Researcher: The target is an iron-sulfur cluster biosynthesis family protein: MKIVWSPDAVQELRARYGSDIEAFRLVYDTEGCGCAVNGVPALWAVTESAPGEIRADSEPFVLWHDPRHALYFDETLRIDFRADTNSFRLASDNQIYTSRMVLADRREQAEPAAR

The starting design is an 83-residue minibinder: SMRERYARIRREMEEKVEQEASTEKVKEAVDYFIEAIFSELLYGDVRGFEENLAKEAEVFLSMPKAERAEARRFISLLLRLLQ

The two are predicted to dock like this:
């Protein structure tokens, strides 16, 4: 998995989480009826990986992700910030996964959603 | 019915993977993903979903990049058919 961060996304994340922010986690919530097909991606600010997570090919931020969900995504993902909607977009060349990605600060809570 | 549609899609994907997967690891990873998805969609079996996703992840991580990309193409098709 490779992550391409737009310059606007990098700037906005540093503004929200501090200029020293280093790492994020891509979360894919697949729980609930019908959610197995239409999981909800989210981006969490974190300090360290959770057990079983692997590191994406990502600069300037480290990105941790769960290999159980890797096949839901194309190999290269783009994270853009859209100032007109004040929102982050997660997409590949083939599809948009979300135009309004949920962000959360989990830097002192190192547990991903189980299930 | 929705159950009949899911059963048809599952059969179609299983046949396509059997006929077209370039390696046994690609077939194995995709088959575990298919089992995971339909455990949830047909039976509400969350444990079966999680167990099979863990198995596909293990196979997926053992594959070279080209095989991972191939597996992703099968899964992308499956997810589109299920929409």
């Amino acid at each position: 998995m490779k992550i391409v961060w737009s310059p606007d996304a990098v700037q906005e994340l540093r503004a929200r989480y501090g200029s020293d922010i280093e790492a994020f986690r891509l979360v894919y919530d697949t729980e609930g009826c019908g959610c197995a097909v239409n999981g909800v991606p989210a981006l969490w600010a974190v300090t360290e990986s959770a057990p079983g997570e692997i590191r994406a090919d990502s600069e300037p931020f480290v990105l941790w992700h769960d290999p159980r969900h890797a096949l839901y995504f194309d190999e290269t993902l783009r994270i853009d910030f859209r100032a007109d909607t004040n929102s982050f977009r997660l997409a590949s060349d083939n599809q948009i996964y979300t135009s309004r990605m949920v962000l959360a600060d989990r830097r002192e809570q190192a547990e991903p959603a189980a299930r | 019915s929705m159950r009949e549609r899911y059963a048809r899609i599952r059969r179609e994907m299983e046949e396509k993977v059997e006929q077209e997967a370039s390696t046994e690891k690609v077939k194995e990873a995709v088959d575990y993903f298919i089992e995971a998805i339909f455990s949830e969609l047909l039976y509400g079996d969350v444990r079966g979903f999680e167990e099979n996703l863990a198995k596909e992840a293990e196979v997926f991580l053992s594959m070279p990049k080209a095989e991972r990309a191939e597996a992703r193409r099968f899964i992308s098709l499956l997810l589109r058919l299920l929409q």

How does it sit on the target?

Modeller: Its second, third and fourth helices cover a helical stretch of the target, Pro67 to Tyr72, and the target loop carrying Ala36 and Val37. The contact is mostly hydrophobic, with a salt bridge from binder Arg72 to target Glu75. All structures here, and all verdicts on whether binding rises, falls or holds, are computed rather than measured.

Researcher: What does p.Leu41Tyr do in the binder's second helix?

Modeller: It is expected to hurt. Leucine rests against target Val37; tyrosine keeps that contact and reaches target Gly34. Elsewhere, binder Arg68 and Arg72 gain contacts, but binder Glu40 leaves target Ala36 and binder Phe49 leaves target Thr30. The larger ring may shift how the binder meets these loops.

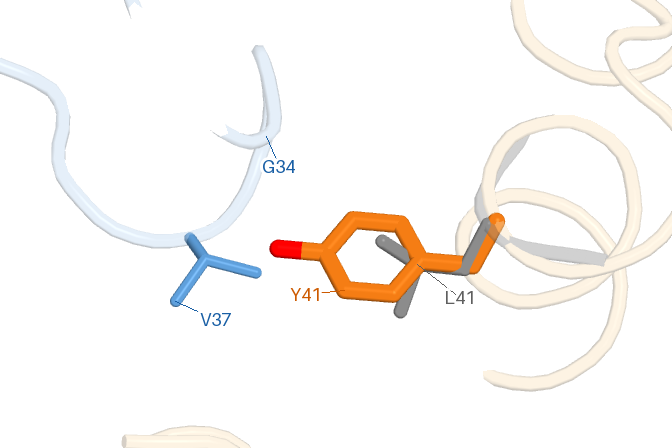
The p.Leu41Tyr site, with the old binder laid onto the new pose, shows the old side chain in gray, the new in orange, and target Gly34 and Val37 in blue. Here and below, any dashes link polar atoms that lie close in one sampled model; the description keeps to bonds found in a majority of the models.

Researcher: And p.Leu53Glu, in the third helix?

Modeller: Computed binding goes down sharply. Leucine only grazes target Arg68, His69 and Tyr72, yet with glutamate there is no reliably predicted complex. A charge may be costly so near the hydrophobic patch.

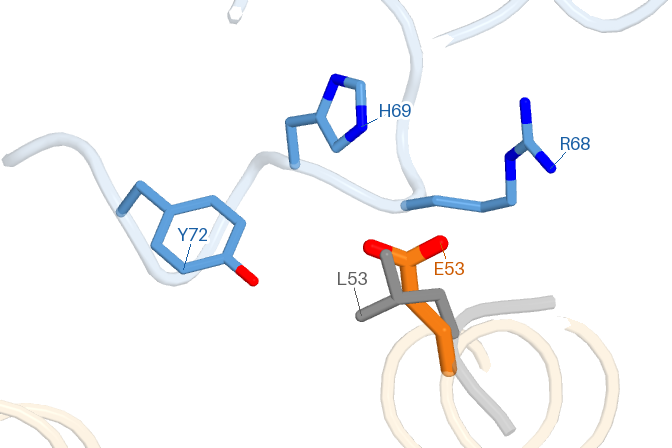
The p.Leu53Glu site is shown with target Arg68, His69 and Tyr72.

Researcher: What about p.Arg72Leu with p.Ser76Asp, in the fourth helix?

Modeller: The pair underperforms badly in silico. Originally, binder Arg72 lies against target Leu71 and pairs with Glu75, while binder Ser76 brushes target Gln95. The variant cannot be placed with confidence. Removing a positive charge and adding a negative one near target Asp74 and Glu75 could both be unfavorable.

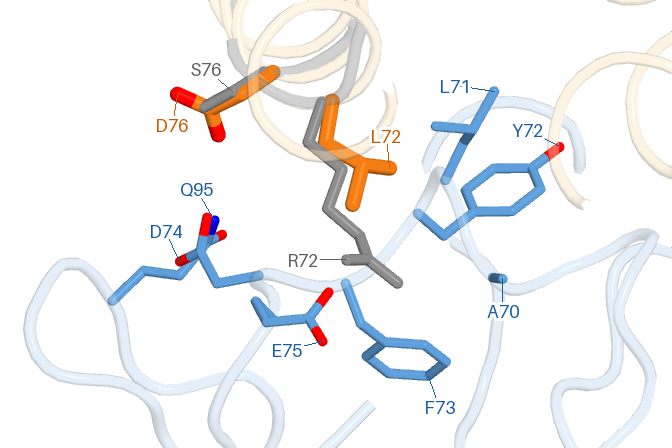
The p.Arg72Leu and p.Ser76Asp variant is laid onto the earlier pose, beside target Ala70 to Glu75 and Gln95.

Researcher: How does p.Ile37Trp fare in the second helix?

Modeller: It is expected to be a much weaker binder. Isoleucine fits against target Ala36 and Tyr72, whereas tryptophan yields no dependable pose, perhaps because its double ring is too large for the space.

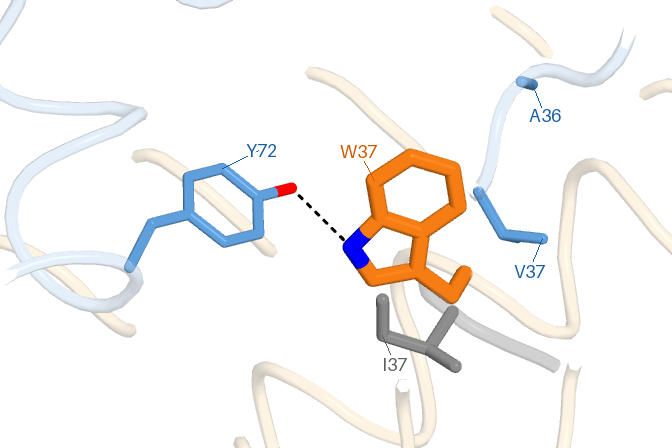
The p.Ile37Trp site is shown with target Ala36, Val37 and Tyr72.

Researcher: And p.Ala71Phe, in the fourth helix?

Modeller: It is far inferior by the score. The binder's alanine just reaches target Leu71, and with phenylalanine the binding arrangement becomes uncertain. Light contact need not mean there is room for a ring.

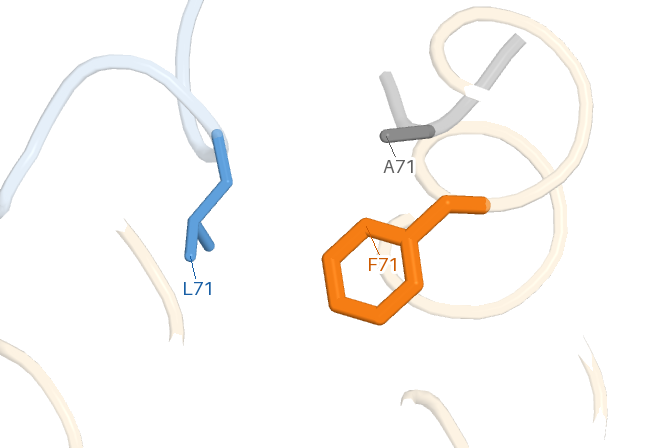
The p.Ala71Phe site is shown with target Leu71.

Researcher: What happens with p.Phe60Met, in the third helix?

Modeller: Computed binding drops steeply. Phenylalanine lies against target Ala70 and Leu71, while methionine gives no trustworthy pose. Though hydrophobic, a flexible chain may be a poor substitute for a flat, rigid ring.

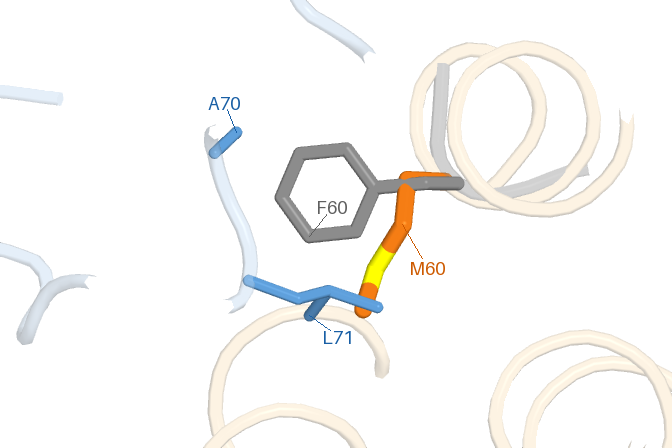
The p.Phe60Met variant is laid onto the earlier pose, beside target Ala70 and Leu71.

Researcher: And p.Ile75Arg, in the fourth helix?

Modeller: It is expected to hurt greatly. Isoleucine helps cover target Leu71, and the arginine variant has no convincing placement. Burying a charge against that leucine is the likely cost.

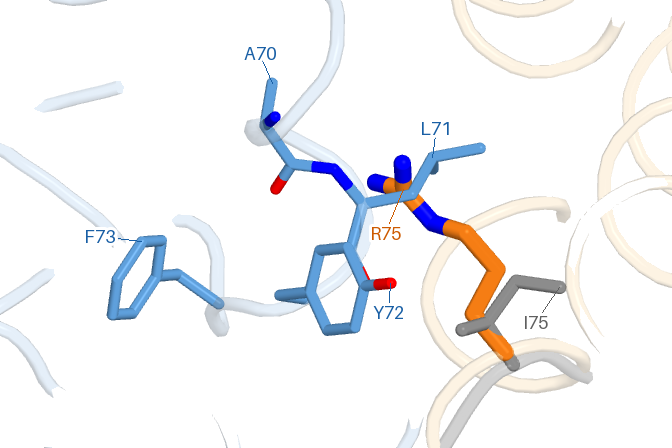
The p.Ile75Arg variant is laid onto the earlier pose, beside target Ala70 to Phe73.

Researcher: What about combining p.Phe60Trp and p.Ala71Tyr?

Modeller: That variant underperforms by a wide margin in silico. Both original residues border target Leu71, and enlarging them leaves the pose unresolved. Crowding is plausible, but the two effects cannot be separated.

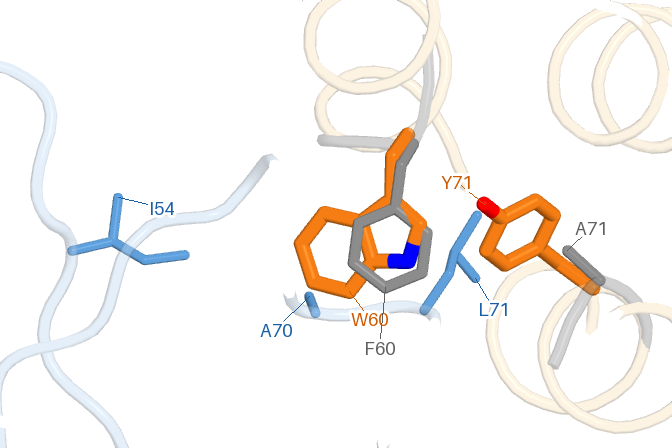
The p.Phe60Trp and p.Ala71Tyr variant is laid onto the earlier pose, beside target Ile54, Ala70 and Leu71.

Researcher: How does p.Arg72Gln do?

Modeller: It is expected to be a far weaker binder, and no reliable complex emerges. Glutamine is polar but shorter and neutral, so it cannot form arginine's salt bridge with target Glu75. Reach, charge or both may matter. The starting design is still the current lead.

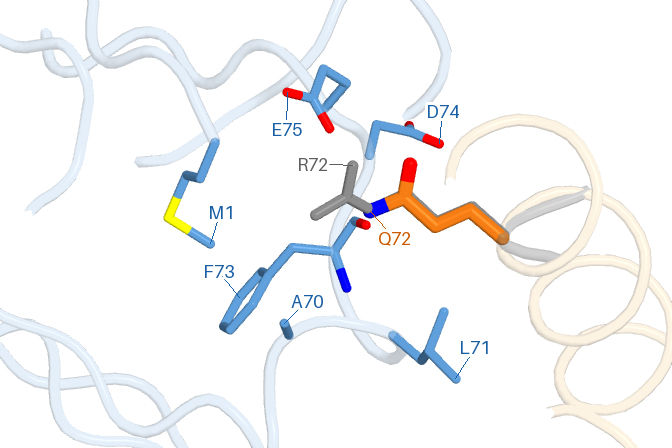
The p.Arg72Gln variant is laid onto the earlier pose, with target residues including Leu71, Asp74 and Glu75.

Researcher: And p.Val46His, in the third helix?

Modeller: Computed binding goes up, and this variant becomes the current lead. Valine has no consistent contact with the target, while histidine grazes target Glu31. A longer, polar side chain may suit that acidic spot, though so faint a contact hardly explains the gain.

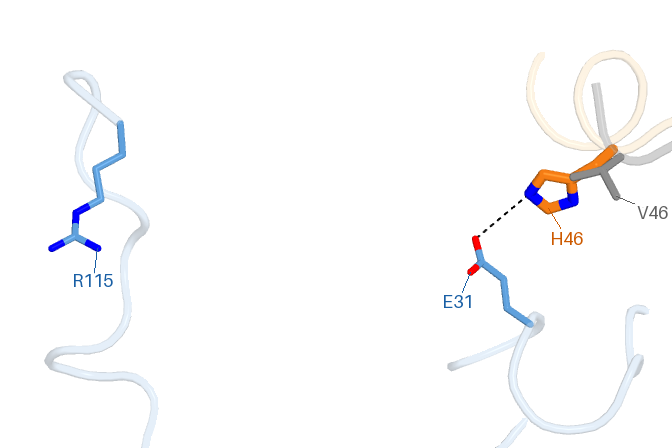
The p.Val46His site is shown with target Glu31 and Arg115.

Researcher: What does p.Phe33Val do in the second helix?

Modeller: It is inferior to the current lead by the score. Phenylalanine presses on target Leu71 and Tyr72, but valine scarcely reaches the tyrosine. Binder Phe60 gains contact with target Pro67, apparently too little to repay the lost hydrophobic cover.

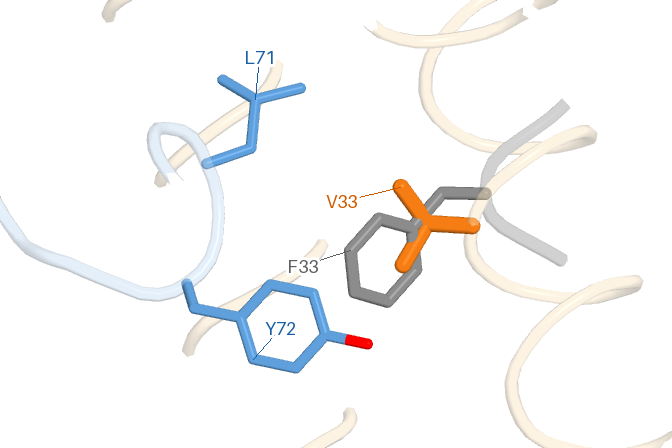
The p.Phe33Val site is shown with target Leu71 and Tyr72.

Researcher: And p.Glu56Ser, in the third helix?

Modeller: It outperforms the current lead in silico and is carried forward with His46. Glutamate skims target Pro67, Arg68 and Leu71, whereas serine settles against that leucine. Binder Leu53 and Ala57 also close onto it, and Leu53 onto target Tyr72, suggesting that a small, neutral residue lets the helix sit more snugly. The gain comes although binder Ala57 leaves target Pro67 and binder Arg72 loses its salt bridge to target Glu75, so that bridge is probably not arginine's only contribution.

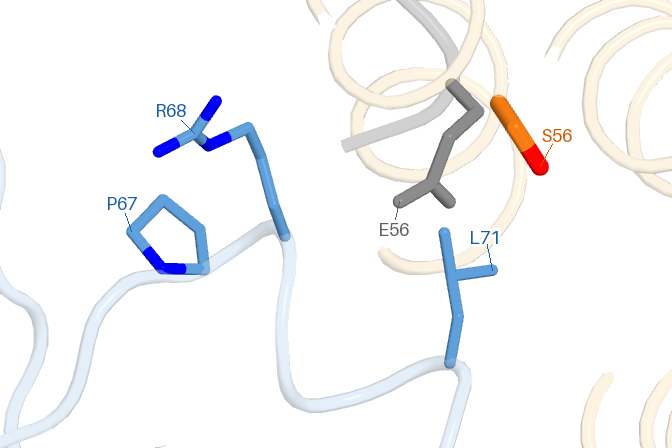
The p.Glu56Ser site is shown with target Pro67, Arg68 and Leu71.

Researcher: What about p.Phe49Glu, in the same helix?

Modeller: Computed binding goes down. The ring's packing against target Ala36 gives way to a hydrogen bond to that residue's backbone, and binder Ile37 and Glu40 lose their contact with it. The new bond seems a poor trade for hydrophobic packing.

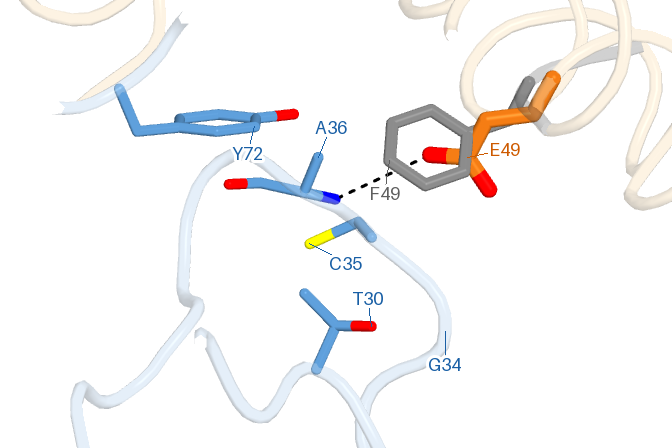
The p.Phe49Glu site is shown with target Thr30, Gly34, Cys35, Ala36 and Tyr72.

Researcher: How does p.Phe60Leu compare?

Modeller: It is expected to hurt severely. Leucine keeps contact with target Leu71 but loses Ala70. Binder Arg72 also rearranges, giving up target Leu71 and the Tyr72 backbone for Asp74, Glu75 and the Ala70 backbone. As with methionine, hydrophobicity without phenylalanine's shape appears insufficient.

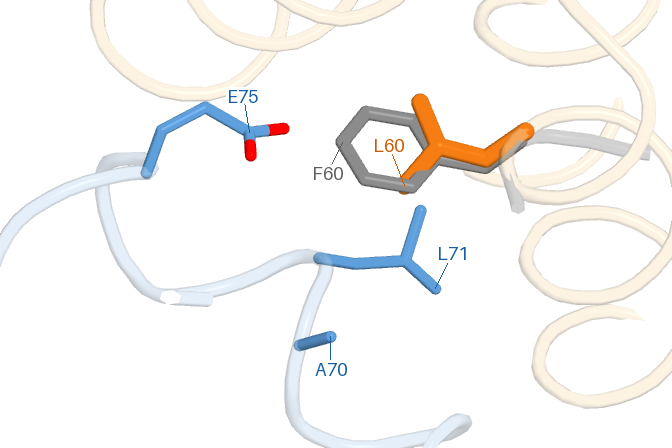
The p.Phe60Leu site is shown with target Ala70, Leu71 and Glu75.

Researcher: And p.His46Arg with p.Ser76Lys?

Modeller: The pair is superior by the score and joins Ser56 in the current lead. Neither old residue holds a steady target contact in the previous lead. Now binder Arg46 hydrogen-bonds to target Thr30, including its backbone, and lies along Glu31, while binder Lys76 forms a salt bridge with target Asp74. Binder Arg72 exchanges its contacts with target Leu71 and Tyr72 for packing on Asp74 and a restored bridge to Glu75. Long, positive side chains appear to suit these acidic loops, but neither edit can be credited alone.

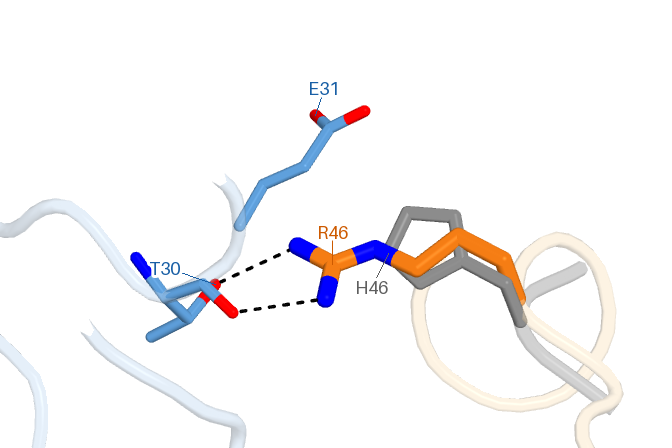
The p.His46Arg site is shown with target Thr30 and Glu31.

Researcher: What about p.Glu50Pro in the third helix, with p.Gln83His at the binder's tail?

Modeller: This variant is expected to be a weaker binder. Proline removes a negative charge near target Glu31 and only brushes target Arg68, while histidine loses glutamine's hydrogen bond to target Asn38. Binder Glu40 and Leu41 lose their packing on target Ala36 and Val37, and binder Arg46 its bond to the target Thr30 backbone. Proline may disturb the helix, though either edit could be responsible.

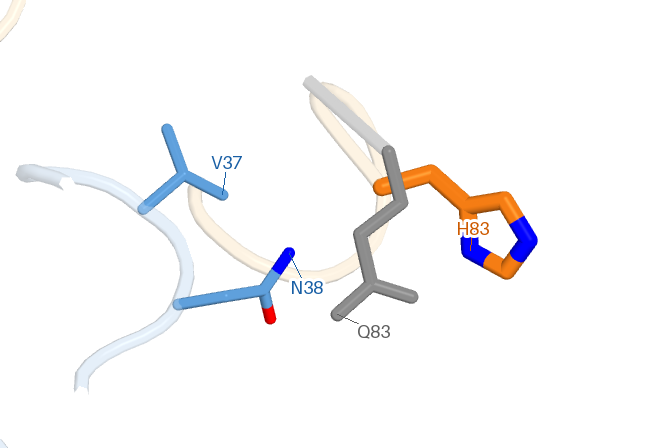
The p.Gln83His site is shown with target Val37 and Asn38.

Researcher: And p.Ala54Glu, in the third helix?

Modeller: Computed binding is essentially unchanged, so the edit is not kept. Alanine and glutamate both rest against target Arg68, and no salt bridge appears despite the opposite charges.

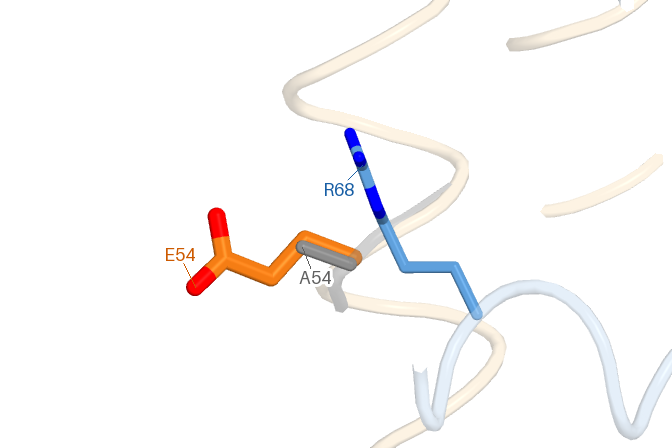
The p.Ala54Glu site is shown with target Arg68.

Researcher: Which design ranks highest overall?

Modeller: The one carrying p.Val46Arg, p.Glu56Ser and p.Ser76Lys relative to the start. It far outperforms the starting design in silico, and its interface is predicted with confidence. Its sequence is: SMRERYARIRREMEEKVEQEASTEKVKEAVDYFIEAIFSELLYGDRRGFEENLAKSAEVFLSMPKAERAEARRFIKLLLRLLQ

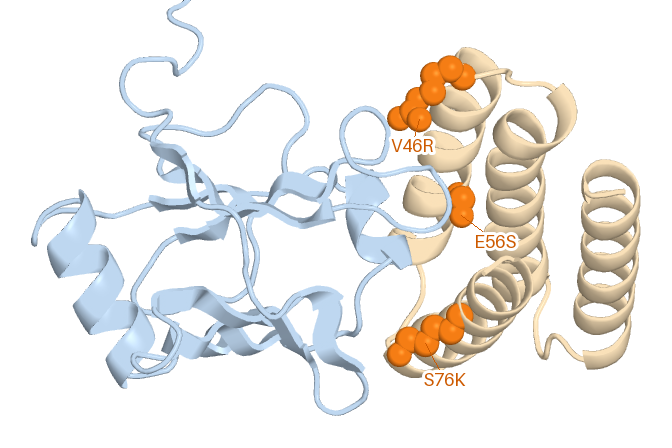
The whole final complex shows the target in pale blue and the binder in pale orange, with side chains that differ from the start as orange spheres.

Researcher: What does this target want from a binder?

Modeller: The predictions favor a closely fitted hydrophobic center. Binder Phe33, Leu53, Phe60 and Ile75 surround target Leu71, with a small, neutral residue preferred at binder position 56. Binder Ile37, Leu41 and Phe49 cover target Ala36 and Val37, joined by binder Leu79 and Leu82, which no variant tests.

Around that center, the predictions favor long, positive side chains facing the target's acidic loops: binder Arg72, plus Arg46 and Lys76 as a pair. They disfavor charge at binder positions 49, 53 and 75, bulky rings at 37, 41 and 71, and trading the aromatic rings at 33 and 60 for smaller or more flexible side chains.